Student: What is the target, and where does the binder sit on it?

Tutor: It is a bacterial GCN5-related N-acetyltransferase. The site spans a loop near its N-terminus, a helix and the strand after it, and loops further along the chain. Every binding outcome and structure here comes from a model, not a measurement.

Student: Here is the target: MSIEYSTTRPVSGPQLADVFRRSGIRRPVDDLARMERMAHAADLMVTAWDGERLVGVARSLTDFCFCCYLSDLAVDRAYQRQGIGKRLVEMTREALSDEVMLLLLAAPTAMSYYPHIGFDKADNAWRIPRKR

And the starting nanobody, numbered sequentially rather than by an antibody scheme: EVQLQESGGGLVQAGGSLRLSCAASGSSKDILRMGWYRQAPGKQREVVAVIKANGSITYVDSVKGRFTISRDNAKNTVYLQMNSLKPEDTAVYYCNVTVAGSPGGGEWGKGTLVTVSS

Co-folded model of the target and the binder:
């Protein structure tokens, strides 16, 4: 299997929706206008490709000099458990300087995963949930 | 270390056009964002246009419809096509790029002067 990674290859809203749908991540995949806005607004997109097929994505918002929020980490179910998710996170960290904090909110089923790849647990997070 | 070389500035009459280029060399790492900024005499440096690796583009309102930013990823070069130039566009124009992993929010070129005479 030859998975190629990129920090610069463009991703359309439909491609983002497709990999989100195939990954099982809970995102508004049927709202293509919103998916297009999400793809366009991202500051850092690290992607994994099997030929022309987008099979993984780490989508982040960042100023590149202080903070980065890794909003979506999604890997196609058929490609999971092959290290793609780990590689996407590693490449996200590598694209950021050591001046930048990388922050995410883990799905409940992934709470044990992130410490193993170097994340500290943050006990001081507060959020206002999205209404939709 | 990335090195930035701007070119294309000069003197032009109002209504005219110029095309600025900024070539980035000396980096093996990806360039994630490229942009043009300008500084008029006595003013603060302001953003003109930014293009991200995903192709998304933002312009300051005063140049929308007149200026077009583009990039050539094979050459690591960003361009600014400046049409319908006005005297208020007179400024030193700076290239800024964000290189993967680099501190400080990006690298700056030395600038190229654009003078628009009325």
């Amino acid at each position: 299997m030859s998975i190629e990674y990129s920090t610069t290859r463009p991703v359309s809203g439909p491609q983002l929706a497709d990999v989100f749908r195939r990954s099982g991540i809970r995102r508004p995949v049927d709202d293509l206008a919103r998916m297009e806005r999400m793809a366009h607004a991202a500051d850092l997109m690290v992607t994994a490709w099997d030929g022309e097929r987008l099979v993984g994505v780490a989508r982040s918002l960042t100023d590149f000099c202080f903070c980065c929020y890794l909003s979506d980490l999604a890997v196609d179910r058929a490609y999971q458990r092959q290290g793609i998710g780990k590689r996407l996170v590693e490449m996200t960290r590598e694209a950021l300087s050591d001046e930048v904090m990388l922050l995410l909110l883990a799905a409940p089923t992934a709470m044990s995963y992130y410490p193993h790849i170097g994340f500290d647990k943050a006990d001081n997070a507060w959020r206002i949930p999205r209404k939709r | 270390e990335v090195q930035l070389q701007e070119s294309g500035g000069g003197l032009v009459q109002a209504g005219g056009s110029l095309r600025l280029s900024c070539a980035a060399s000396g980096s093996s790492k990806d360039i994630l964002r490229m942009g043009w900024y300008r500084q008029a005499p006595g003013k603060q440096r302001e953003v003109v246009a930014v293009i991200k690796a995903n192709g998304s583009i933002t312009y300051v309102d005063s140049v929308k419809g007149r200026f077009t930013i583009s990039r050539d990823n094979a050459k690591n070069t960003v361009y600014l096509q400046m049409n319908s130039l006005k005297p208020e566009d007179t400024a030193v124009y700076y290239c800024n790029v964000t290189v993967a992993g680099s501190p400080g929010g990006g690298e700056w070129g030395k600038g190229t002067l654009v003078t628009v005479s009325s």

Each round mutates the best binder so far, the parent sequence. Should I expect K52F, G101M and S102H together to leave binding intact, or change it?

Tutor: Change it, much for the worse, the model predicts. The parent's CDR2 Lys52 forms a salt bridge with target Asp43 and a hydrogen bond to the Ala41 backbone, and phenylalanine can do neither. In CDR3, Gly101 bonds backbone to backbone with target Ala95, while Ser102 grazes Ser97. The variant has no reliable pose, and the blame cannot be divided.

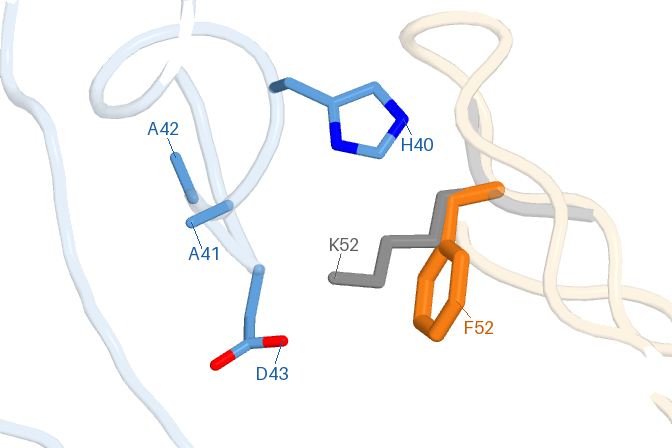
K52F on the parent's pose near target His40 to Asp43, with the old side chain gray, the new one orange and target residues blue. These views use one predicted model apiece and draw its polar contacts as dashes; only those that persist from model to model count as bonds in the text.

Student: Is a variant with A53L, I57Y and G101L worth synthesizing, going by predicted affinity?

Tutor: No, it is predicted to bind far worse. The parent's Ala53 rests against target Thr8, Ile57 brushes His40, and Gly101 meets Ala95. Each replacement is larger, so crowding is plausible, but the model cannot place this variant with confidence.

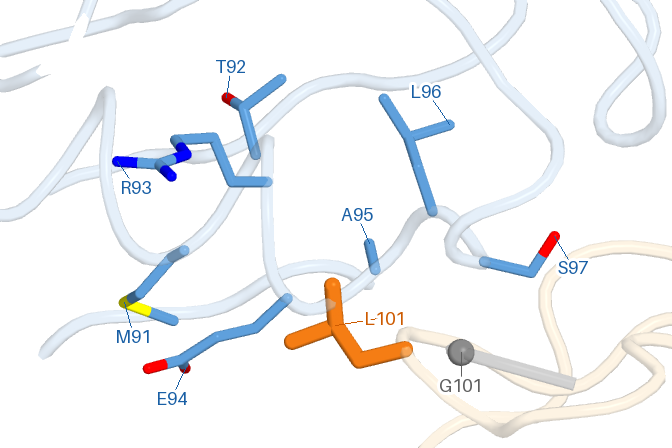
G101L on the parent's pose, beside target Met91 to Ser97.

Student: Should I expect G105L to boost binding?

Tutor: No, expect a decline. The binder's Gly105, in CDR3, only skims target Cys65, yet with leucine the pose becomes uncertain. Glycine may matter for the loop's shape.

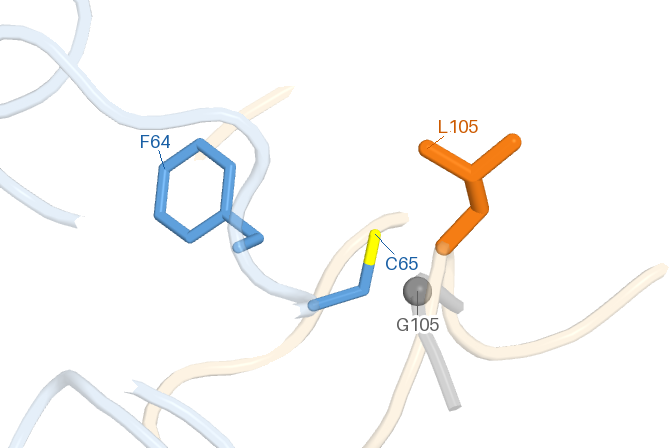
G105L with target Phe64 and Cys65.

Student: Is G104P predicted to make the binder stick better?

Tutor: No, it makes predicted binding worse. The backbone of the binder's Gly104 hydrogen-bonds to target Glu99. Proline has no amide hydrogen and restricts the backbone, either of which could explain why no dependable pose emerges.

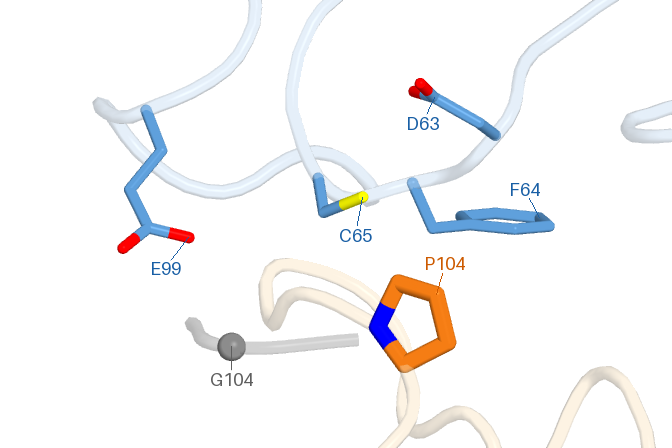
G104P on the parent's pose, near target Phe64, Cys65 and Glu99.

Student: Would S56R leave binding intact, or change it?

Tutor: Expect a change, and much for the worse. In CDR2, Ser56 lies against target His40 and hydrogen-bonds to its backbone. A long, charged arginine may not reproduce that, though without a trustworthy pose the cause is unclear.

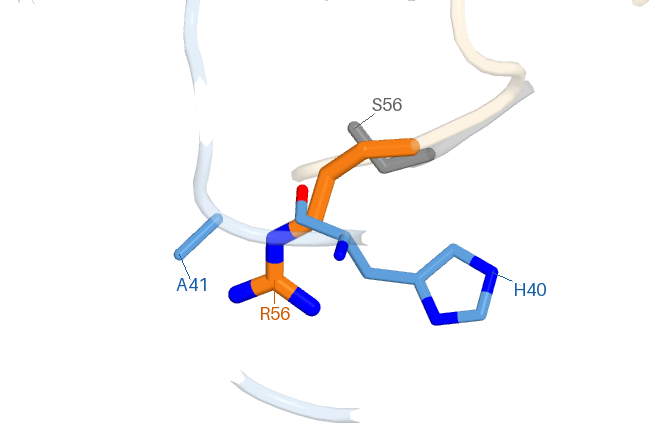
S56R with target His40 and Ala41.

Student: Is the combination of R33S, S56G and T98S worth making?

Tutor: No, it is expected to bind worse. The parent's Arg33 grazes target Phe64, Thr98 leans on that ring, and Ser56 engages His40. Each mutation trims a side chain, perhaps costing contact, but no convincing pose shows which matters.

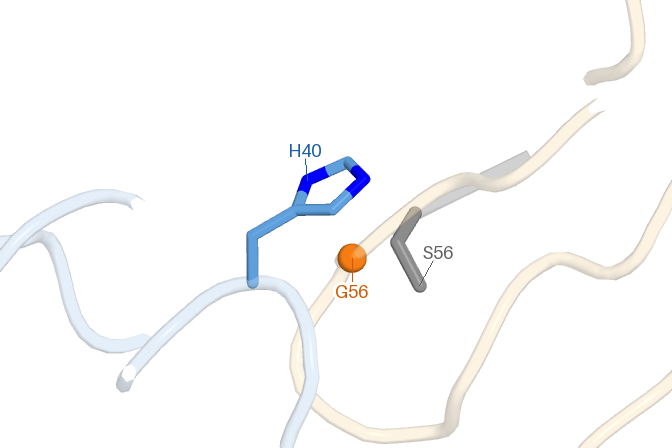
S56G with target His40.

Student: Should I expect N54Q, P103R and G104H together to boost binding?

Tutor: Yes, a boost is predicted. The binder's Asn54 hydrogen-bonds to the backbone of target Ala39 and Ala42; the longer Gln54 instead reaches the backbone of Thr7 and Met45 and nestles against Thr8, Pro10 and Met45. Where Pro103 merely rests on target Glu99, Arg103 adds salt bridges to Asp98 and Glu99. His104 keeps the backbone bond to Glu99 and adds one from its side chain. Positive charge and hydrogen-bond donors plausibly suit this acidic loop, though no mutation earns the credit alone. All three enter the parent sequence.

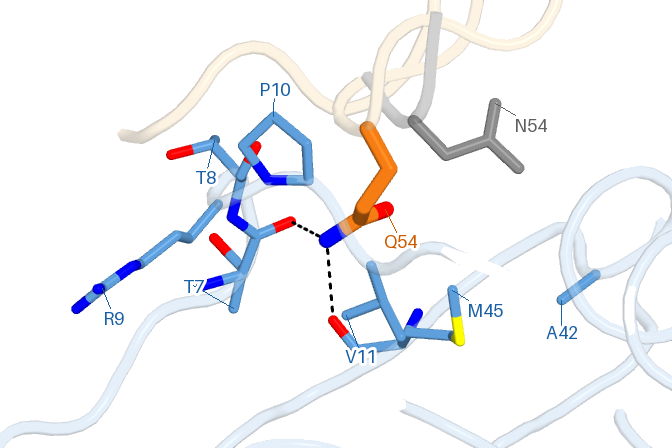
N54Q with target Thr7 to Val11, Ala42 and Met45.

Student: Are L32F, T98V and G105L expected to make it stick better?

Tutor: No, modelled binding gets worse. In CDR1, Phe32 keeps leucine's contacts with target Leu44, Phe64 and Ala95 and adds Thr7. Val98 still meets Phe64, while Leu105 loses glycine's faint contacts. CDR2 seems to shift: Gln54 gains bonds to the backbone of target Arg9 and Val11, but Lys52 loses its bonds to Ala41 and Ala42, and Ala53 leaves Thr8.

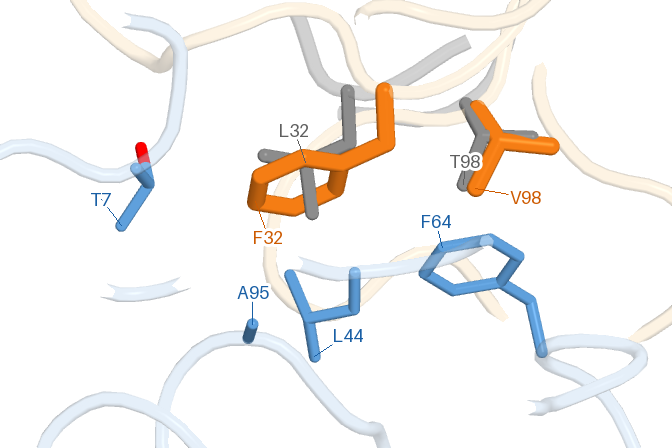
L32F and T98V with target Thr7, Leu44, Phe64 and Ala95.

Student: Should I expect G105E to preserve binding, or change it?

Tutor: Change it, with a steep predicted drop. Gly105 skims target Phe64, Cys65 and Glu99, whereas glutamate finds no lasting partner. The binder's His104 settles against Cys65 and Glu99, but Lys52 loses its bonds to Ala41 and Ala42. As with leucine, losing glycine may distort the loop, and a negative charge near Glu99 could add to the cost.

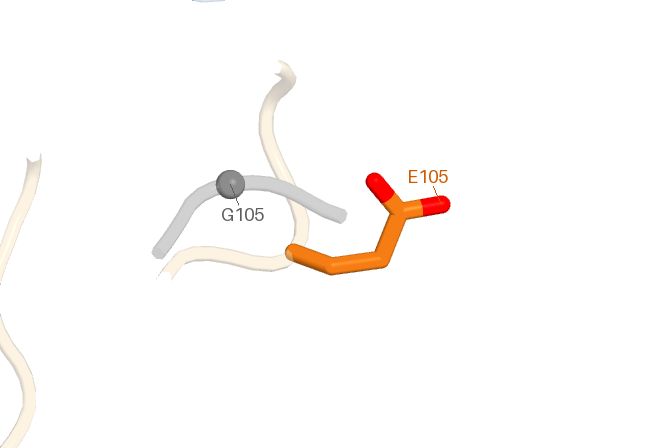
G105E, with the old binder laid onto the new pose and no target residue close enough to draw.

Student: Is the T98I variant worth synthesizing?

Tutor: Yes, likely worth it, as predicted binding improves. Both threonine and isoleucine at this CDR3 position touch target Phe64, but a wholly nonpolar side chain presumably suits the aromatic ring better. The binder's Lys52 also gains a bond to the His40 backbone. Ile98 is carried forward.

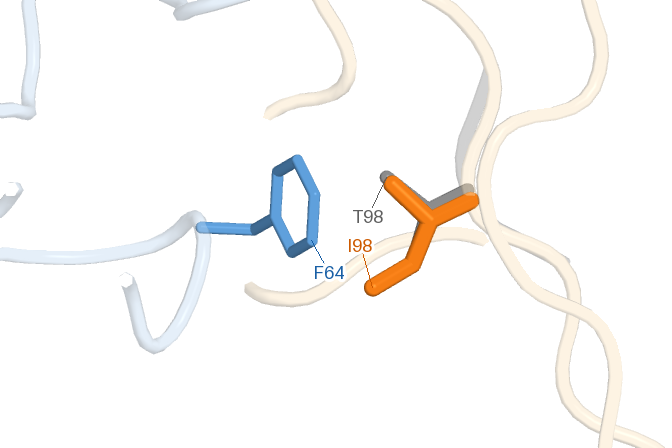
T98I with target Phe64.

Student: Should I expect a boost from I98M?

Tutor: No, expect a decline. Methionine still touches target Phe64, but the binder loses the Lys52 bond to His40 and the His104 backbone bond to Glu99. A flexible, unbranched side chain may brace the loop less well.

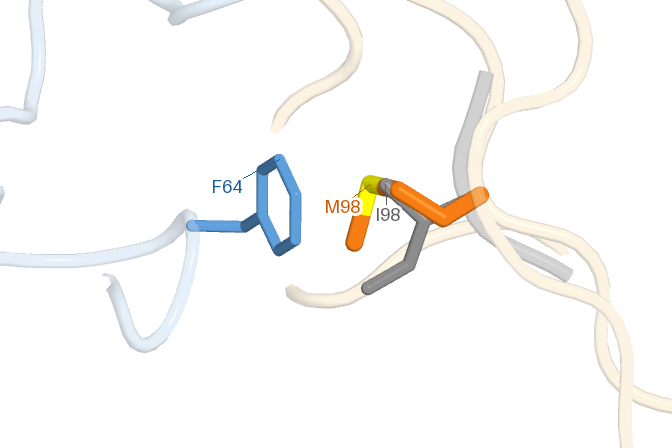
I98M with target Phe64.

Student: Does I98L improve its modelled grip?

Tutor: No, computed binding is worse. Leucine also lies against target Phe64, so the contacts do not explain the loss. Shape may, since isoleucine branches at the beta carbon, next to the backbone, and leucine further out.

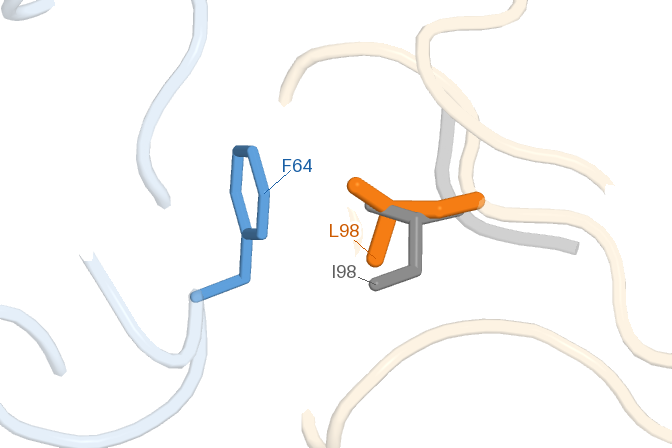
I98L with target Phe64.

Student: Will S56I, A100S and G101T leave binding intact, or change it?

Tutor: They are predicted to change it, greatly for the worse. Ile56 still touches target His40 but lacks serine's hydrogen bond to its backbone. Ser100 grazes Glu94 and Ala95 as alanine does, and Thr101 keeps glycine's backbone bond to Ala95. The lost bond is a suspect, but strain from replacing glycine is possible too.

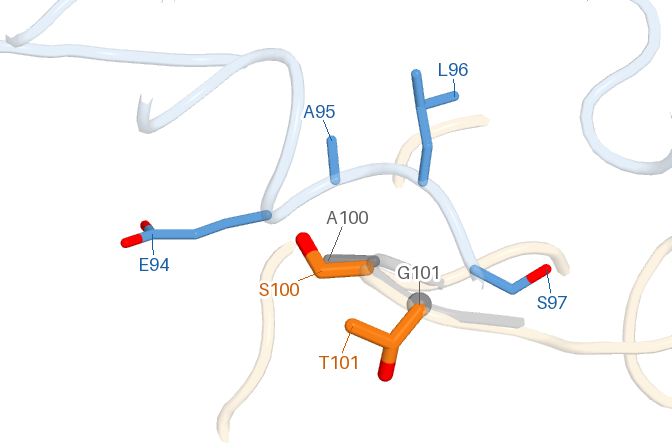
G101T and A100S with target Glu94 to Ser97.

Student: Is L32D worth making if my goal is higher predicted affinity?

Tutor: No, its computed binding is far weaker. The binder's Leu32 sits in a hydrophobic patch of target Leu44, Phe64 and Ala95. Burying aspartate there, near the acidic Asp43, would likely be costly, and the model finds no credible pose.

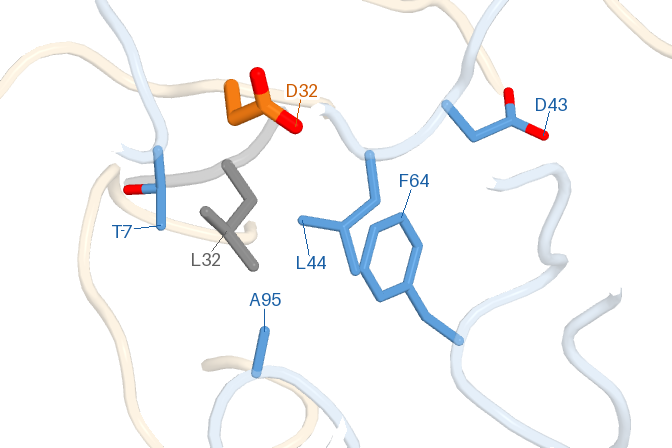
L32D with target Thr7, Asp43, Leu44, Phe64 and Ala95.

Student: Should I expect I98V to boost binding?

Tutor: No, expect essentially no change. Valine keeps the contact with target Phe64, and the binder's Lys52 loses its His40 bond at little apparent cost. Valine is nonpolar and beta-branched like isoleucine, which supports the idea that this shape matters. The parent sequence keeps Ile98.

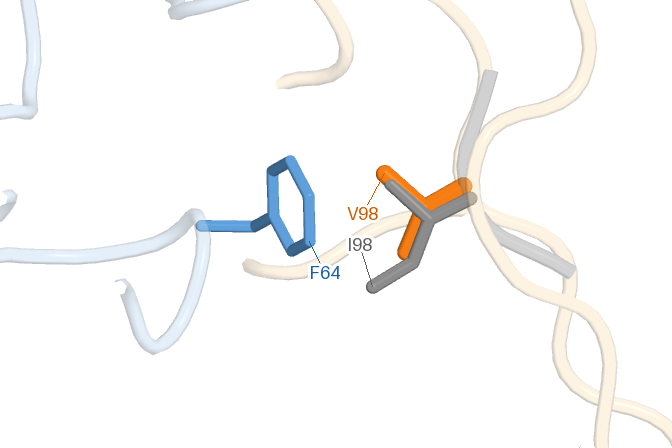
I98V with target Phe64.

Student: Is L32Y expected to help the binder stick?

Tutor: No, it makes predicted binding much worse. Tyrosine keeps leucine's contacts and adds target Thr7, and the binder's Gln54 gains a bond to the Val11 backbone. However, Lys52 loses its bonds to the backbone of His40, Ala41 and Ala42. The variant containing Phe32 shifts similarly, suggesting that a ring here pushes CDR2 out of place.

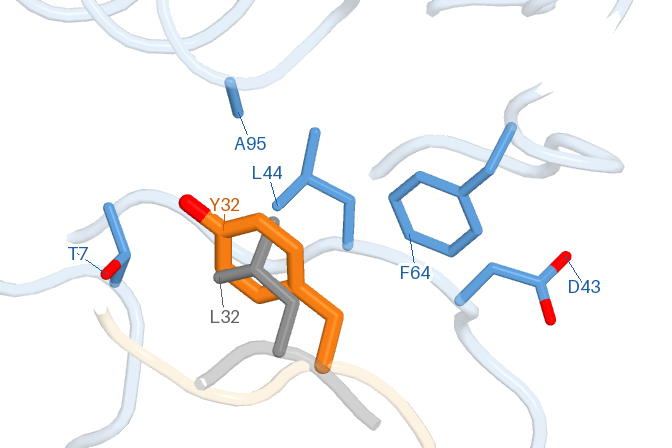
L32Y with target Thr7, Asp43, Leu44, Phe64 and Ala95.

Student: Should Q54L, I98L and G101A leave binding intact, or change it?

Tutor: Change it, much for the worse, by the model's estimate. Leucine cannot make Gln54's side-chain bonds to the backbone of target Thr7 and Met45. I98L, beside Phe64, is already unfavorable alone, and Ala101 adds a methyl group next to Ala95. With no reliable pose, their shares are unknown.

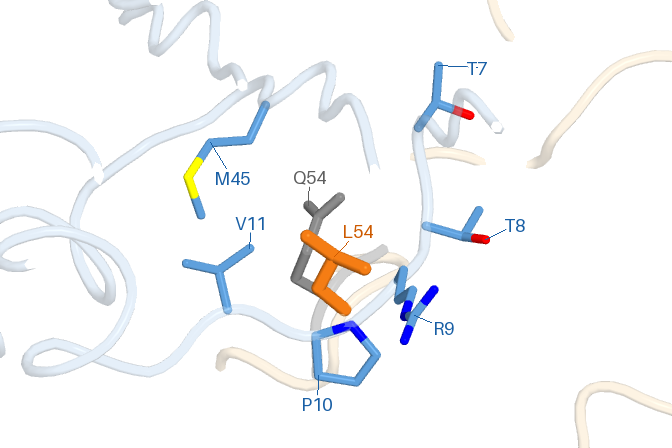
Q54L on the parent's pose, with target Thr7 to Val11 and Met45.

Student: Is the S56Y variant worth synthesizing?

Tutor: Yes, likely worth it, with better predicted binding. Tyr56 gives up serine's bond to the target His40 backbone, but lies against Ala39 and His40 and hydrogen-bonds to Glu36 and the Val11 backbone. So this position has room for a large residue, and a rigid ring with a polar tip seems to fit where arginine does not. The mutation is kept.

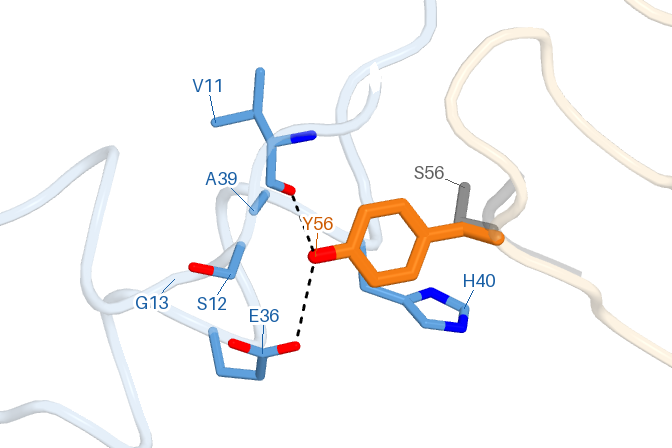
S56Y with target Val11, Glu36, Ala39 and His40.

Student: Which design comes out best overall?

Tutor: The one carrying N54Q, S56Y, T98I, P103R and G104H. It is predicted to bind far better than the start, with a confidently modelled interface: EVQLQESGGGLVQAGGSLRLSCAASGSSKDILRMGWYRQAPGKQREVVAVIKAQGYITYVDSVKGRFTISRDNAKNTVYLQMNSLKPEDTAVYYCNVIVAGSRHGGEWGKGTLVTVSS

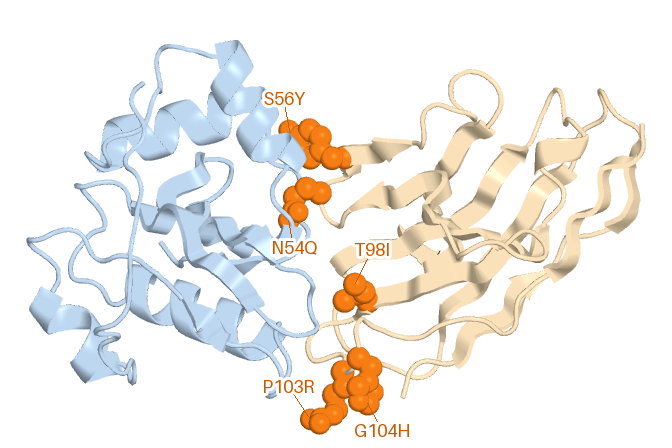
The final complex, with the target pale blue, the binder pale orange and side chains that differ from the start as orange spheres.

Student: So what does this target want from a binder?

Tutor: The predictions favor a hydrophobic center with polar contacts on either side. Against target Leu44 and Phe64, they favor leucine at binder position 32, and beside Phe64, isoleucine or valine at 98. In CDR2, Lys52 pairs with Asp43 and the neighboring backbone, Gln54 reaches Thr7 and Met45, and Tyr56 links Val11 with Glu36 and His40. Asp30 and Ala53 support them around Thr7 and Thr8. In CDR3, Arg103 and His104 complement the acidic Asp98 and Glu99, although their gain appears only together with Gln54.

The predictions argue against an acid or aromatic ring at 32, arginine at 56, methionine or leucine at 98, and proline at 104. They also favor keeping Gly105, and more tentatively Gly101, which is only ever replaced alongside other mutations. An added contact is no bargain if it pulls Lys52 away from the target's backbone.